The target was the antirestriction protein from the Staphylococcus intermedius group.

Target sequence: MENKQNENKIQFNLFISDLTEYNAGNLVGKWFDALTEFDAMSTYINTIAGKGNEWFISDSESDLLEVSEFHSIDDIGEMVKVIKKATFDSFVATKIKGEYENADIIKCVENNRVLILDCDVSAFEALGYYEVETSYFEEIRLDNEFISSYFDFESLGRDLLWSGEYTHIGRDDEHNHIFIINF

Starting minibinder sequence: MRRRIREDRNSEEYLRLRAEAKDLIAKIRAAAERRKANGGNDSADDEELRELVAQLQRLIRAMVERYPKPV

Predicted complex (target, then binder):
Amino acid sequence: MENKQNENKIQFNLFISDLTEYNAGNLVGKWFDALTEFDAMSTYINTIAGKGNEWFISDSESDLLEVSEFHSIDDIGEMVKVIKKATFDSFVATKIKGEYENADIIKCVENNRVLILDCDVSAFEALGYYEVETSYFEEIRLDNEFISSYFDFESLGRDLLWSGEYTHIGRDDEHNHIFIINF
Amino acid sequence: MRRRIREDRNSEEYLRLRAEAKDLIAKIRAAAERRKANGGNDSADDEELRELVAQLQRLIRAMVERYPKPV
């Protein structure tokens, strides 16, 4: 079912159920990948409404955002826009979902507040180095031997985390550090 | 994913502090080049670099404290 483009792709699969049939004891519904099948899902929902029936989301596979049984088509559409803007994979998305409510996740994605650092060092040191490097232009890039020897990047990163400027939420499946740039 | 810049970090004071940090990094690079040209075994060169990096660290900590991200 999955193709190579979906291996670490953020999942947003919804089971759209006919609620009126459900209340009558009949399990009528269909799975949709809301990211790639939104129009088909909308058509199916409209088919339920065309029978005079109500619908709901009875199950979901959603890596990034919590799904409500009674999200509207418009709500789902806005969630799709947010998920498509995300630059991180399903593993990172699942960790973010475990830490935050939808409103905060939406703000994080819309404002590019998810930071992934490919670094072999501690979270503190990685963050300290990142703060120094990204506060200035590329031409000021720190030449590492002397600055690394004398600059205490770990202490700076620790201060940044303890001050509440960033939150460390773990590592991804390639062992990169995952940070959230706090609101 | 780059750090978000808020309005306070576009202030004239913040931009001036960034310029001071940039100048200090340039001094560190120049001192490192002088140390290399001197053969890399002069303790005065090492002390100069250590002091310049300490100054940079103090400046950056002050910038982070004065211009925190919005809550």

All structures and effects on binding described here were computed predictions, not measured results.

## Trial 1: Q57S

Q57, in the binder's second helix, had no assignable contacts because the starting design lacked a reliable pose. Q57S improved predicted affinity for the target, and the mutant became the working design. S57 rested against target F151, where a short side chain may have let the helix settle closer.

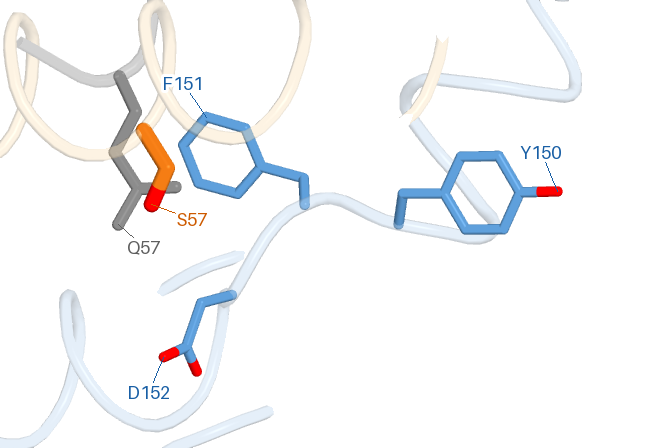
Q57S near target Y150, F151 and D152, with the old side chain gray, the new one orange and target residues blue. In every panel, a dashed line is a polar contact in that particular model; some don't hold up in repeat predictions, and the text doesn't count them.

## Trial 2: R61K

Binder R61, in helix 2, lay against target S155 and L156 and formed a salt bridge with D159. After R61K, the binder was expected to bind more loosely, and the mutation was discarded. No reliable pose emerged. Lysine kept the charge, so arginine's longer reach and broad guanidinium group probably mattered.

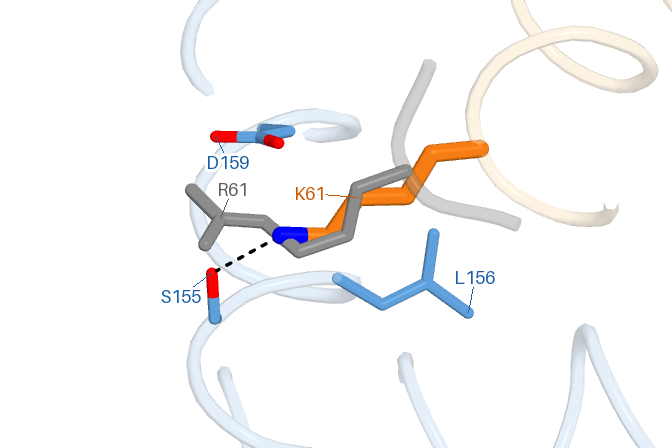
R61K with target S155, L156 and D159.

## Trial 3: R50Y and I60W

In helix 2, binder R50 touched target Y150, while I60 sat among F137, F151 and L156. Predicted binding dropped with R50Y and I60W, and neither was kept. Y50 still met Y150, and W60 added target E131, V132, S135 and L142 to isoleucine's partners. The large indole may have crowded the site, although the tyrosine could also have been responsible.

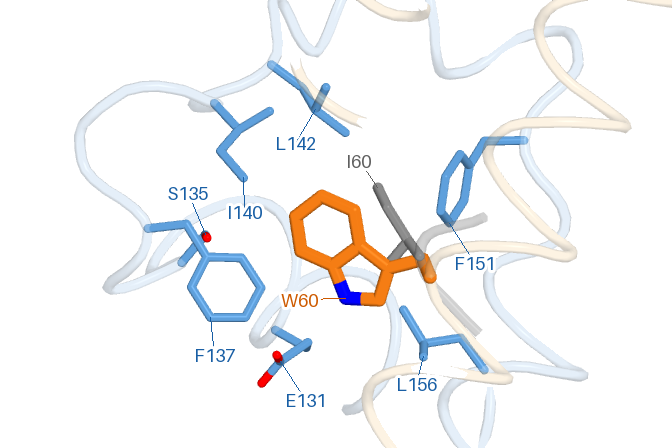
I60W among target E131, S135, F137, I140, L142, F151 and L156.

## Trial 4: R3E and K69Y

Binder R3, in the N-terminal loop, grazed target F183. K69, in the C-terminal loop, formed a salt bridge with target E131 and hydrogen bonds with S135 and Y166, plus a backbone hydrogen bond with E165. The computed effect of R3E and K69Y was detrimental, so both were dropped. The pose became uncertain. Each removed a positive charge, plausibly a cost beside this acidic surface.

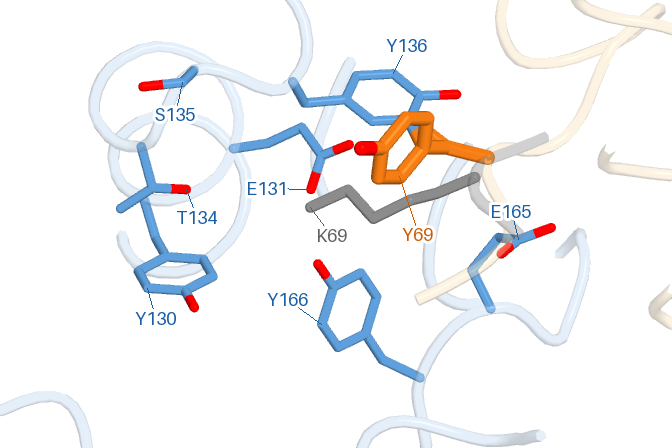
K69Y with target E131, S135, E165 and Y166.

## Trial 5: A21G

Binder A21, in helix 1, touched target F137. A21G weakened predicted affinity and was set aside. The model found no dependable placement. Glycine removed the contacting methyl group and tends to destabilize helices, either of which could have explained the loss.

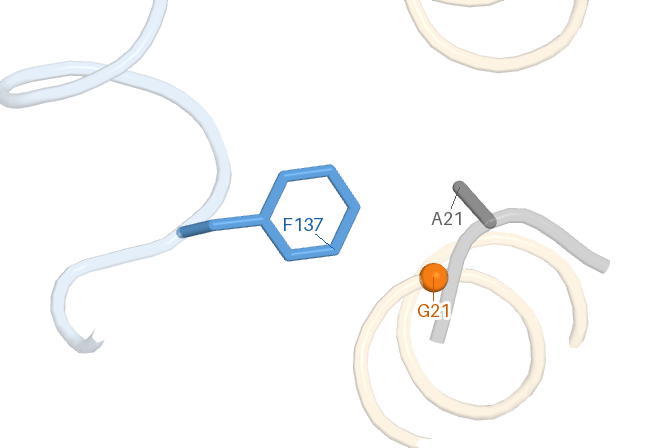
A21G beside target F137.

## Trial 6: R61H

This mutation again replaced the binder arginine that lay along target S155 and L156 and paired with D159. After R61H, modelled binding was looser, and R61 stayed. The complex had no settled pose. Histidine is shorter and mostly uncharged, so this result and the lysine result together suggested a need for both reach and charge.

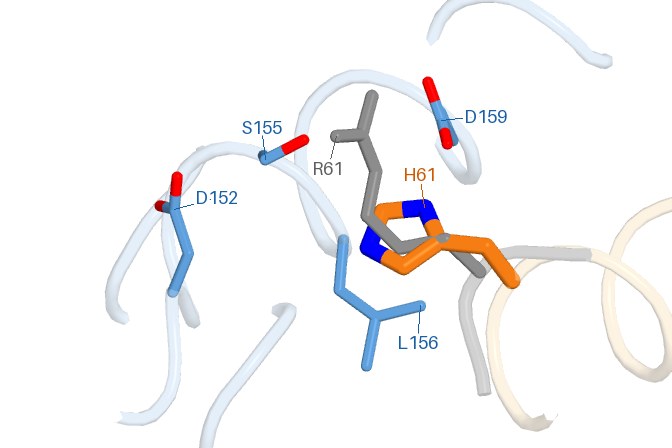
R61H with target D152, S155, L156 and D159.

## Trial 7: L56F and V71L

Binder L56, in helix 2, packed against target F151, and the terminal V71 against F183. With L56F and V71L, predicted binding fell sharply, and the pair was rejected. No clear pose remained. Both mutations added bulk at hydrophobic contacts and may have overfilled them, but their effects could not be separated.

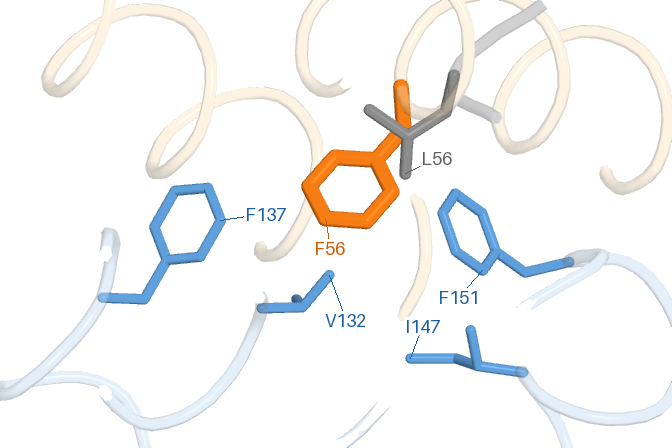
L56F with target V132, F137, I147 and F151.

## Trial 8: L56D

Here binder L56, the neighbor of target F151, was changed alone. The predicted effect of L56D was strongly detrimental, and leucine was retained. The binder could not be placed reliably. Aspartate probably brought a poorly solvated charge into a hydrophobic patch, and it is also a weak helix former.

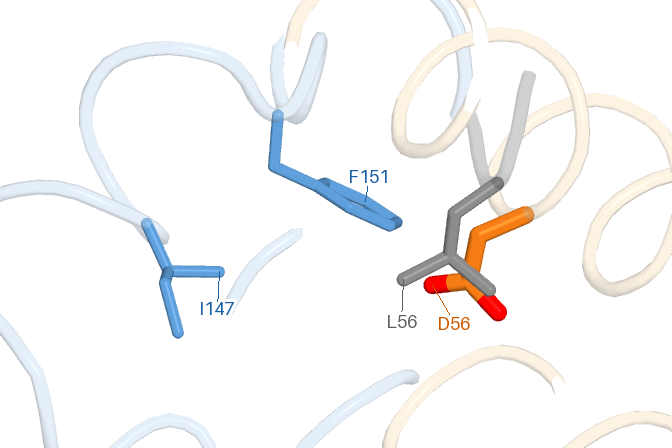
L56D with target I147 and F151.

## Trial 9: Y14L

Binder Y14, in helix 1, leaned on target Y136. Y14L lowered computed affinity and was not adopted. The pose was again uncertain. The aromatic ring may have steadied this contact, or the binder's own fold, in a way leucine could not.

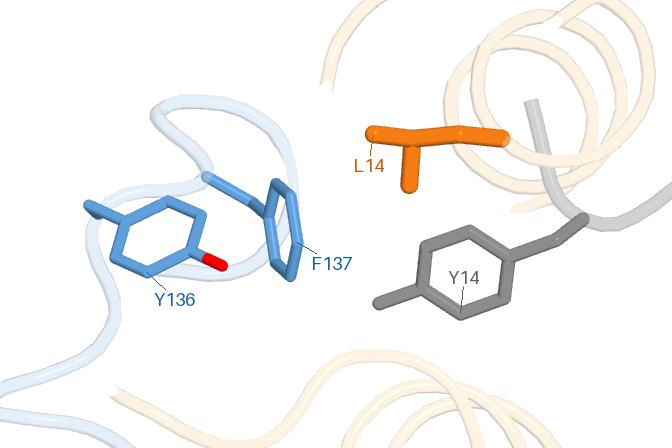
Y14L near target Y136 and F137.

## Trial 10: V64Q and K69L

Binder V64, in helix 2, contacted target Y136, L156 and L160, while K69 made its polar links to E131, S135, E165 and Y166. After V64Q and K69L, the binder was predicted to bind far more loosely, and both were abandoned. No trustworthy pose appeared. A polar amide seemed ill suited to the nonpolar site, and leucine could not form a salt bridge, but neither was tested alone.

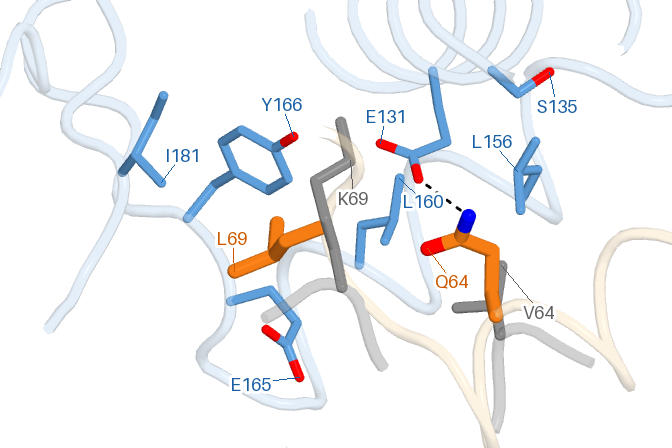
V64Q and K69L with target E131, S135, L156, L160, E165 and Y166.

## Trial 11: I28V and R50K

Binder I28, in helix 1, touched target I147, and R50 lay on Y150. Given I28V and R50K, modelled binding declined, so the working design stood. Both new residues kept those partners. Elsewhere, binder D46 gained contact with F146 and L49 with I147, while Y14 left Y136 and A32 left F146. This reshuffling offered no clear explanation.

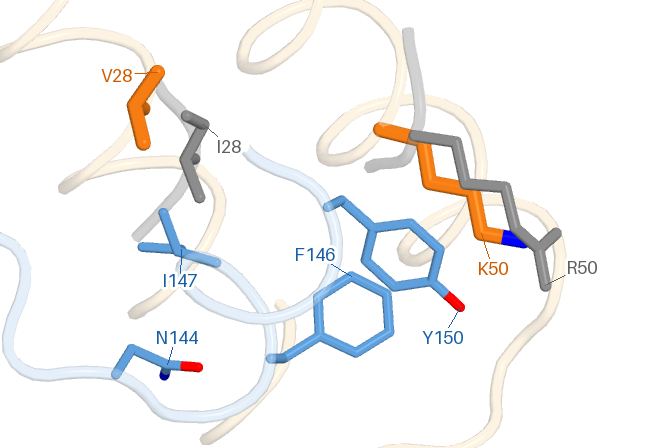
I28V and R50K with target N144, F146, I147 and Y150.

## Trial 12: I28V and R50L

The same binder residues, I28 against target I147 and R50 against Y150, were changed again. The computed effect of I28V with R50L was unfavorable, and neither was carried forward. This time the pose was unresolved. The valine shared with the previous trial was a possible cause, though both trials had also removed R50.

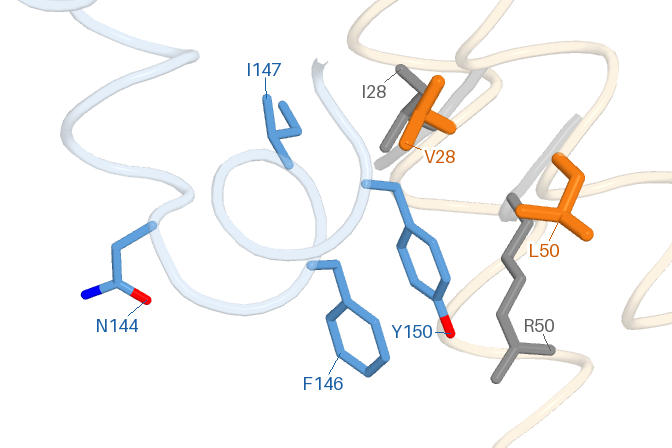
I28V and R50L with target N144, F146, I147 and Y150.

## Trial 13: R50K

Binder R50, on target Y150, was now mutated by itself. R50K left predicted affinity about as it was and was not kept. K50 still touched Y150, presumably because either long side chain could lie on the ring, although binder K22 lost contact with E139 and K69 its hydrogen bond to Y166. This pointed to I28V as the likely liability in trial 11, perhaps because valine filled the space beside I147 less well.

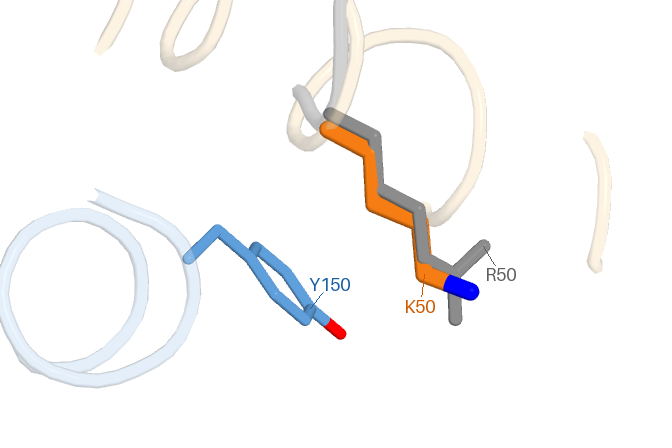
R50K beside target Y150.

## Trial 14: I5L and R29E

Binder I5, in the N-terminal loop, had no lasting target contact, and R29, in helix 1, only brushed target N144. After I5L and R29E, the binder was expected to bind much more tightly, and both entered the working design. L5 remained without a steady partner, but E29 formed a salt bridge with target R141. Binder R3 gained a hydrogen bond to the N182 backbone and R18 met F137, while Y14 left Y136, showing that this contact was dispensable. Replacing repulsion near R141 with attraction was a plausible reason for the gain, but a contribution from I5L could not be excluded.

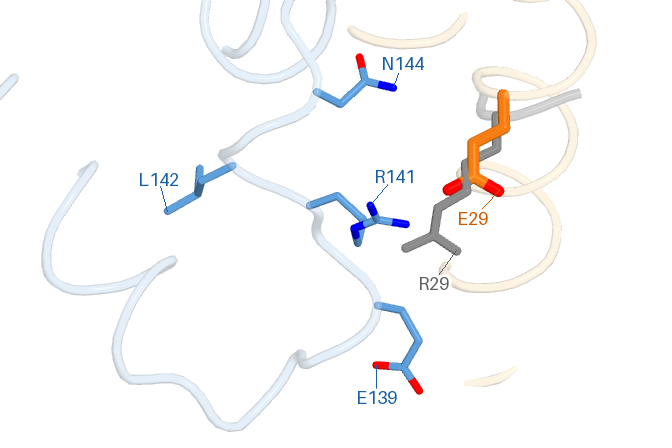
R29E with target E139, R141, L142 and N144.

## Trial 15: R9E and I25V

Binder R9, in the N-terminal loop, skimmed target S135 and Y136, while I25, in helix 1, packed against E139 and I140. Predicted binding rose with R9E and I25V, and both were kept. E9 made no persistent contact, and V25 touched E139 and I147. Binder R3 moved from N182 and F183 to S135, and R4 came against target R113 despite their like charges. A better fit for valine or a repositioned loop might have helped, but the contacts did not settle the cause.

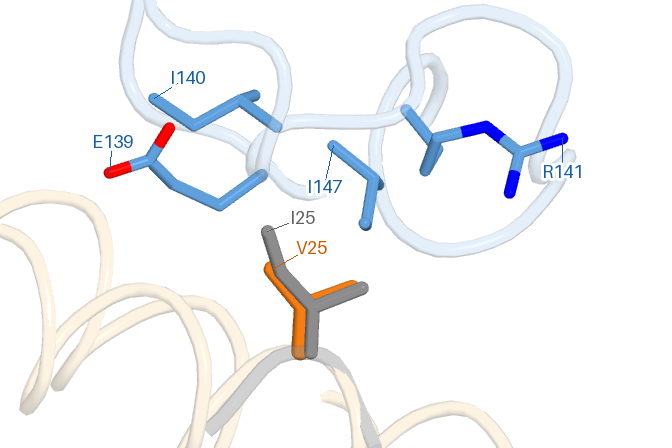
I25V with target E139, I140, R141 and I147.

## Trial 16: R6K and R50K

Binder R6, in the N-terminal loop, formed salt bridges with target E131 and E165, and R50 still lay on Y150. The predicted effect of R6K and R50K was roughly neutral, so the working design was unchanged. K6 had no stable partner, whereas K50 kept Y150. Binder R3 and R4 left S135 and R113, and M63 met Y136. These loop contacts apparently contributed little, or their loss was offset.

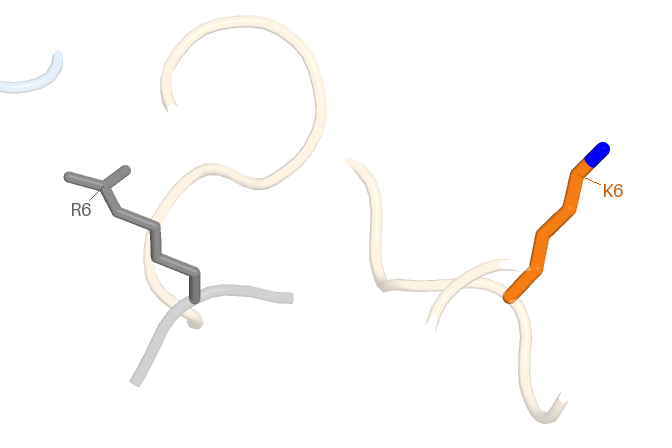
R6K with the old binder laid onto the new pose and no target residue close enough to draw.

## What the target wanted from a binder

The best design came from trial 15 and carried I5L, R9E, I25V, R29E and Q57S. It had a confidently modelled interface and far better predicted binding than the start.

Final sequence: MRRRLREDENSEEYLRLRAEAKDLVAKIEAAAERRKANGGNDSADDEELRELVAQLSRLIRAMVERYPKPV

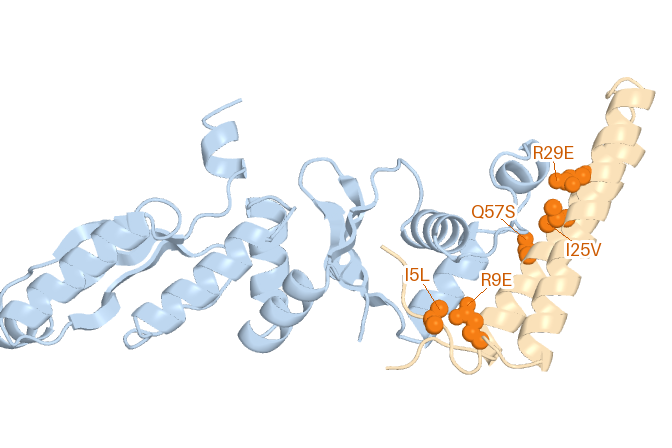
The final complex, with the target pale blue, the binder pale orange and side chains that differ from the start as orange spheres.

The predictions favored two helices presenting modest aliphatic side chains to the target's F137, I140, F146, I147, Y150, F151, L156 and L160. Binder V25, I28, L49, V53, L56, I60 and V64 supplied much of this packing, although L49 and V53 were never varied. A small serine suited position 57, where it touched target F151 and hydrogen bonded to the D152 backbone.

Around this core, the predictions favored complementary charges: arginine specifically at binder position 61 for target D159 and, on evidence from paired mutations, glutamate at 29 for R141 and lysine at 69 for E131. Position 50 accepted arginine or lysine, and the salt bridges of R6 appeared expendable.

The predictions argued against aspartate at binder position 56, glycine at 21, leucine at 14, and lysine or histidine at 61. Less directly, they disfavored valine at 28, bulky aromatics at 56 or 60, and glutamine at 64.